Student: The target is PraB, the Pseudomonas protein activator of alkane oxidation: MNPYGTALKILALLGLGIWSLASSAFTPWGPFTATGPLTVKYNPALPAATCTLTVHGLANGGVAQLHAATIGGANPICSTVAAQGLPWGWQPTSATAVNFSGMSIRIGTVTCGTGATVLATSWSNAGNSLSASSQPLGGCTLQSLTLTTSPALTLP

The starting minibinder is: SHVSPEEMAELQELMAEYLTEESMRIFYNVLEIMNRKHGGPKSPASQAFLRFMLETLRERKAAAQ

Tutor: All structures and binding outcomes here come from computation rather than measurement.

Student: Binder S23 hydrogen-bonds to target N43. Would S23Y be a step backward?

Tutor: Yes, predicted binding worsens sharply, and no reliable bound arrangement emerges. Tyrosine is probably too bulky to reproduce serine's close hydrogen bond.

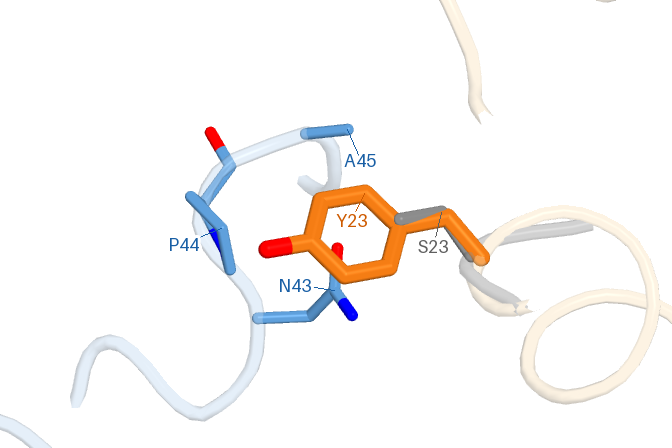
S23Y overlaid on the parent's pose near target N43, P44 and A45, with the old side chain gray, the new orange and target residues blue. In every panel, a dashed line is a polar contact in that particular model; the text counts only contacts that most of the models share.

Student: In the binder's third helix, F52 touches target P47, and M53 touches target L46 and P47. With F52Q and M53T, how would it fare?

Tutor: Likely far better, and this becomes the parent, the design that later mutations build on. Both new residues touch target P47, while binder T56 gains target L46 and binder L57 gains target A45. Smaller side chains may let the helix settle against this loop, though neither mutation can be credited alone.

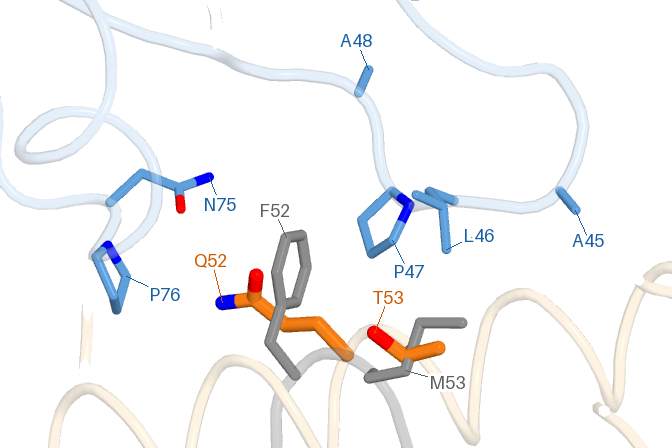
F52Q and M53T near target L46, P47 and P76.

Student: Binder I26 rests against target Y42, L46 and V110, and binder Q52 against target P47. Do I26M and Q52R hurt binding?

Tutor: Yes, badly, in the prediction. The binder's placement becomes uncertain. Methionine may fit the hydrophobic patch poorly, or arginine may disturb the packing against proline.

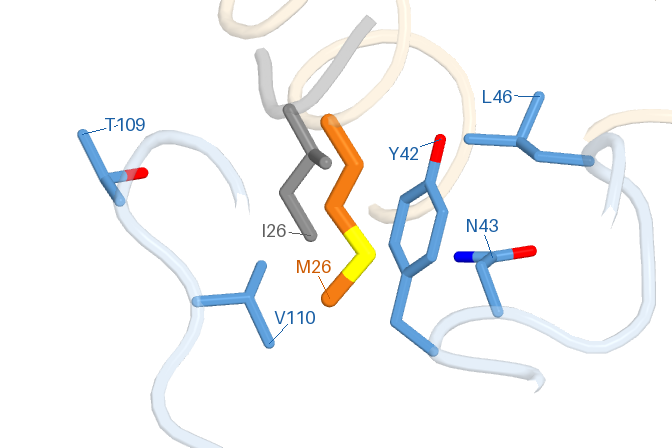
I26M near target Y42, L46 and V110.

Student: Binder S23 bonds to target N43, and binder F27 lies against target L46. Is S23H with F27K an improvement or a regression?

Tutor: A large predicted regression, without a dependable complex. Histidine may crowd the serine's site, and lysine would put a charge beside a nonpolar leucine.

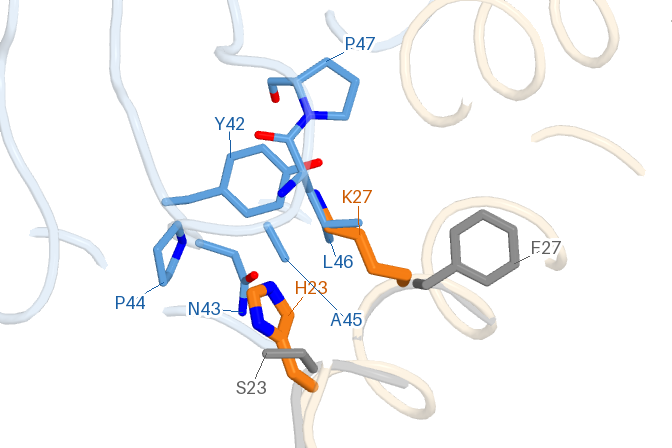
S23H and F27K overlaid on the parent's pose near target N43 and L46.

Student: Binder F27 covers target L46, and binder R60 touches target A45. Hypothetically, would F27N with R60K make binding worse or better?

Tutor: Much worse, as modelled. The pose is too uncertain to interpret. Losing the hydrophobic ring is a plausible cause, but the arginine's replacement could contribute.

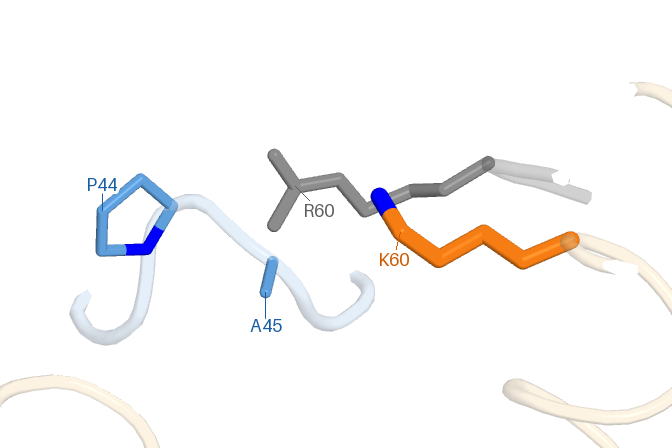
R60K near target P44 and A45.

Student: Binder I33 meets target T80, and binder L57 meets target A45. Would I regret ordering I33A with L57E?

Tutor: Probably; expected binding gets worse. Both replacements only graze those partners, and binder K37 loses its hydrogen bond to target S79. Reduced nonpolar packing at both sites seems to loosen the interface.

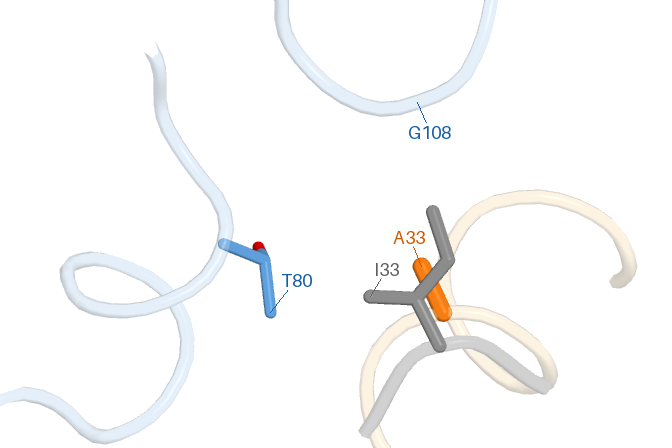
I33A near target T80 and G108.

Student: Binder V30 sits against target I77. Would V30W be a setback?

Tutor: Yes, computed binding falls steeply, leaving no trustworthy pose. Tryptophan probably needs more room than this site offers.

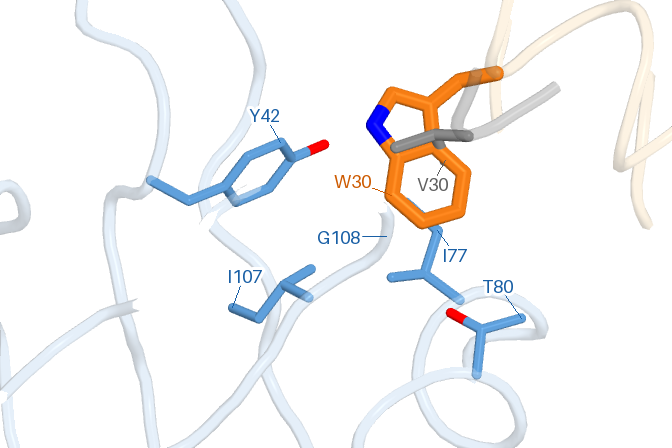
V30W near target Y42, I77 and T80.

Student: Suppose V30A shrinks that same residue, and L57K replaces the leucine on target A45. How would the binder fare?

Tutor: Likely far worse than the parent, with no convincing placement. Alanine may leave a gap, while lysine brings charge to a nonpolar contact. Their effects cannot be separated here.

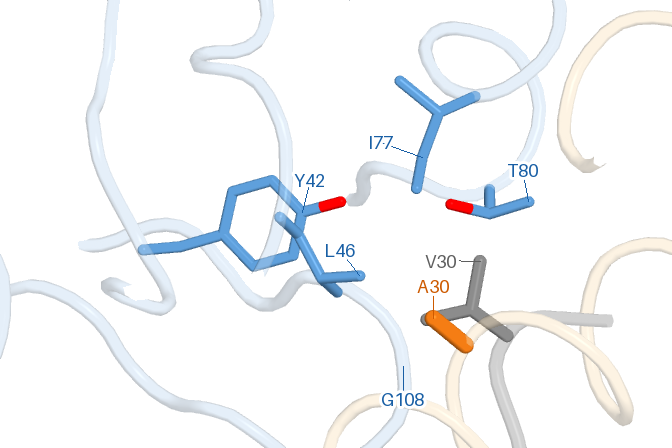
V30A near target Y42, I77 and T80.

Student: Binder Y18 only brushes target A45, while binder F27 presses on target L46. Do Y18G and F27G hurt?

Tutor: Yes, they hurt predicted binding. Binder G18 has no stable contact, and G27 scarcely reaches target L46. Glycine removes packing surface and may destabilize both helices.

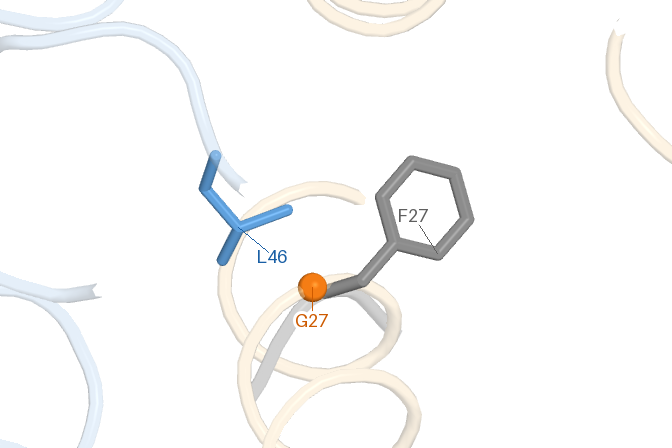
F27G near target L46.

Student: Binder M34 touches target P76. Is M34I an improvement or a regression?

Tutor: A large predicted improvement, and it joins the parent. Binder I34 touches both target P76 and T80, and binder I33 regains target G108, although binder V30 loses target I77. The compact, branched isoleucine probably fits this short target helix better than flexible methionine.

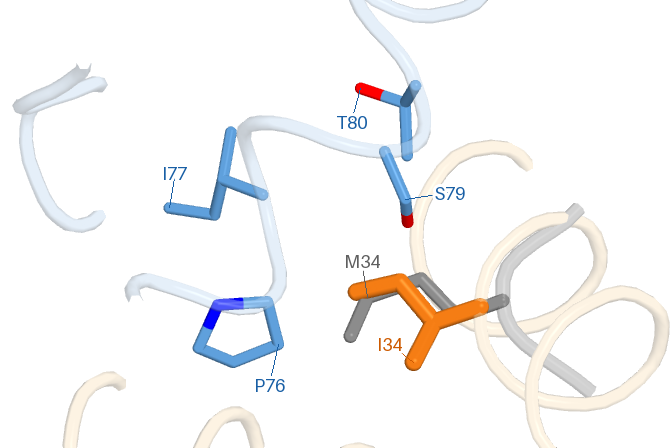
M34I near target P76 and T80.

Student: Binder K37 lies against target S79 and hydrogen-bonds to its backbone, while binder L57 touches target A45. Would K37Y with L57K make binding worse or better?

Tutor: Much worse, by prediction. Tyrosine keeps the contact without the hydrogen bond, and binder K57 hardly reaches target A45. Either loss could matter.

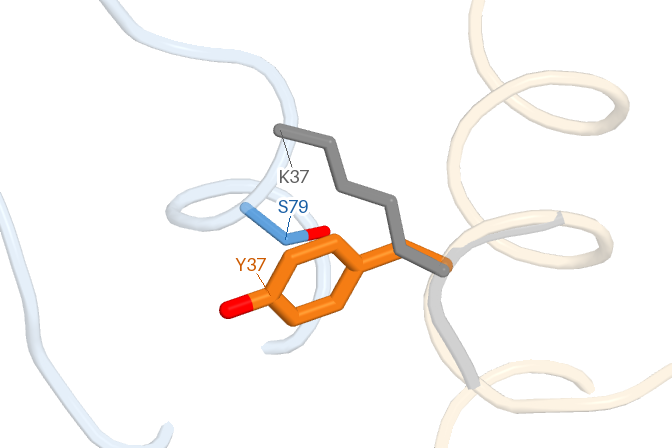
K37Y near target S79.

Student: Would I regret ordering F27H alone, changing the ring that covers target L46?

Tutor: Probably; modelled binding gets far worse. Histidine only skims target N43 and L46, and binder I26 loses that leucine too. New hydrogen bonds elsewhere do not compensate, which suggests that hydrophobic coverage matters more here.

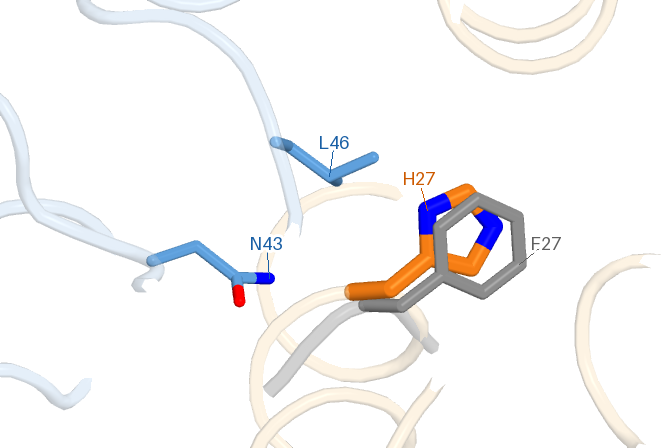
F27H near target N43 and L46.

Student: Binder F27 contacts target L46, and binder I33 contacts target T80 and G108. Would F27V with I33V be a step backward?

Tutor: Yes, a large one in predicted binding. Binder V27 still touches target L46, but binder V33 keeps only target T80, and binder I26 loses target Y42 and L46. The valines may be too small to support the surrounding packing. The contacts don't explain why the earlier glycine pair costs less.

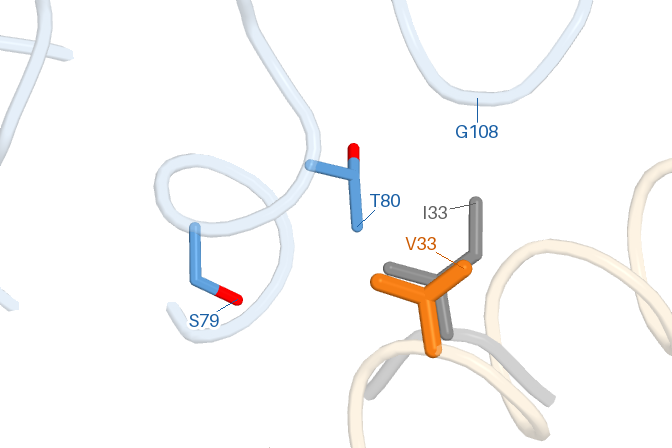
I33V near target T80 and G108.

Student: Binder K37 both touches and bonds to target S79, and the binder's own A45 grazes target P76. How would K37R with A45L fare?

Tutor: Likely worse than the parent. Arginine keeps the backbone hydrogen bond but loses the packing, while binder L45 now rests on target P76. Lysine may simply fit more closely, though the leucine could share the blame.

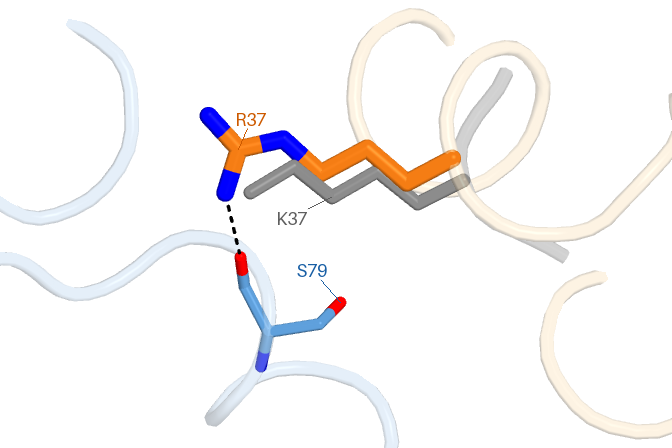
K37R near target S79.

Student: Binder Q12 has no consistent target contact, and binder V30 now only brushes target Y42 and T80. Do Q12K and V30I hurt binding?

Tutor: No, they are predicted to help, and both enter the parent. Binder I30 settles against target Y42, and binder A48 gains target P76. Isoleucine's extra carbon plausibly fills spare room. Binder K12 makes no lasting contact, but an indirect contribution remains possible.

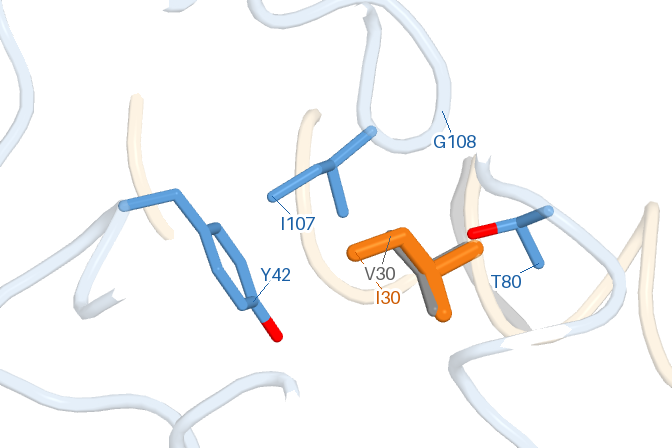
V30I near target Y42 and T80.

Student: Binder I26 contacts target Y42, L46 and V110, and binder T56 contacts target L46 and P47. Is I26L with T56L an improvement or a regression?

Tutor: A regression, as computed. Both leucines keep those partners, and some contacts are added, but binder N29 loses its packing and backbone hydrogen bond with target T109. Binder F49 also loses target I77. The new shapes may shift how the helices sit.

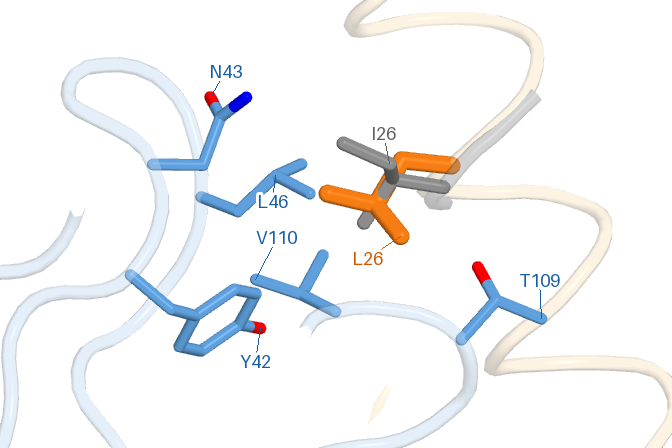
I26L near target Y42, L46, T109 and V110.

Student: Binder K37 bonds to the backbone of target S79, and binder Q52 leans on target P47. Hypothetically, would K37F with Q52G be worse or better?

Tutor: Worse, in the prediction. Phenylalanine touches target S79, but its side chain cannot make the hydrogen bond, and glycine scarcely meets target P47. Both losses may contribute.

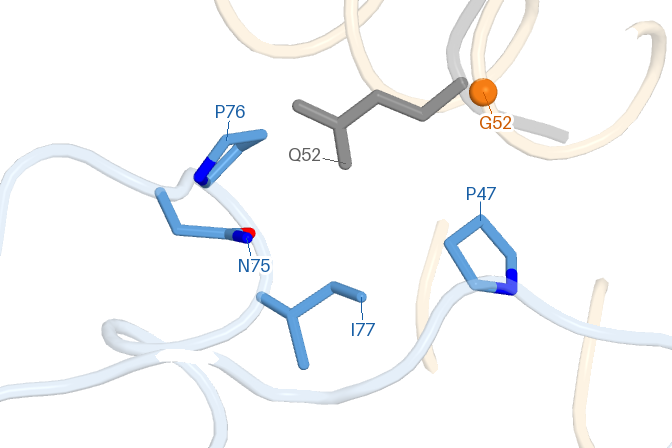
Q52G near target P47, N75, P76 and I77.

Student: Which design comes out best overall?

Tutor: The one carrying Q12K, V30I, M34I, F52Q and M53T. It is predicted to bind far better than the start, with a confidently modelled interface.

Its sequence is: SHVSPEEMAELKELMAEYLTEESMRIFYNILEIINRKHGGPKSPASQAFLRQTLETLRERKAAAQ

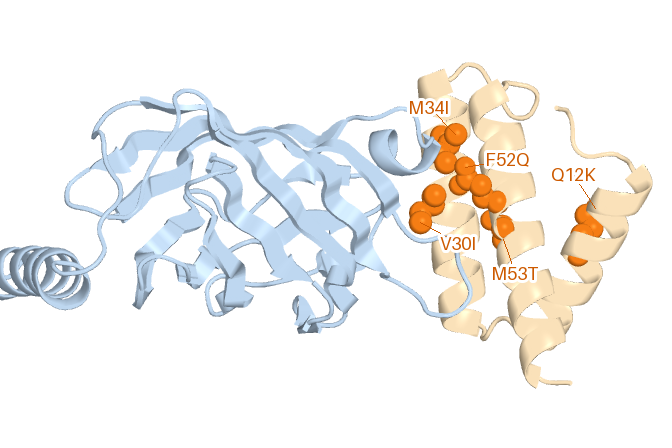
The final complex, with the target pale blue, the binder pale orange and side chains that differ from the start as orange spheres.

Student: So what does this target want from a binder?

Tutor: The predictions favor a closely fitted hydrophobic face on the binder's second helix. Binder F27 covers target L46, binder I26 and I30 meet target Y42, and binder I33 and I34 meet target T80, with I34 also reaching target P76. Hydrogen bonds border this face, from binder S23 to target N43, binder N29 to the backbone of target T109, and binder K37 and H38 to target S79.

On the third helix, they favor the modestly sized Q52 and T53 as a pair, with T56, L57 and R60 following the target loop from P44 to P47.

They disfavor large rings at binder positions 23 and 30, and any tested replacement of F27. On the weaker evidence of paired mutations, they also argue against changing binder I26 or K37, shrinking I33, or putting a charge at position 57.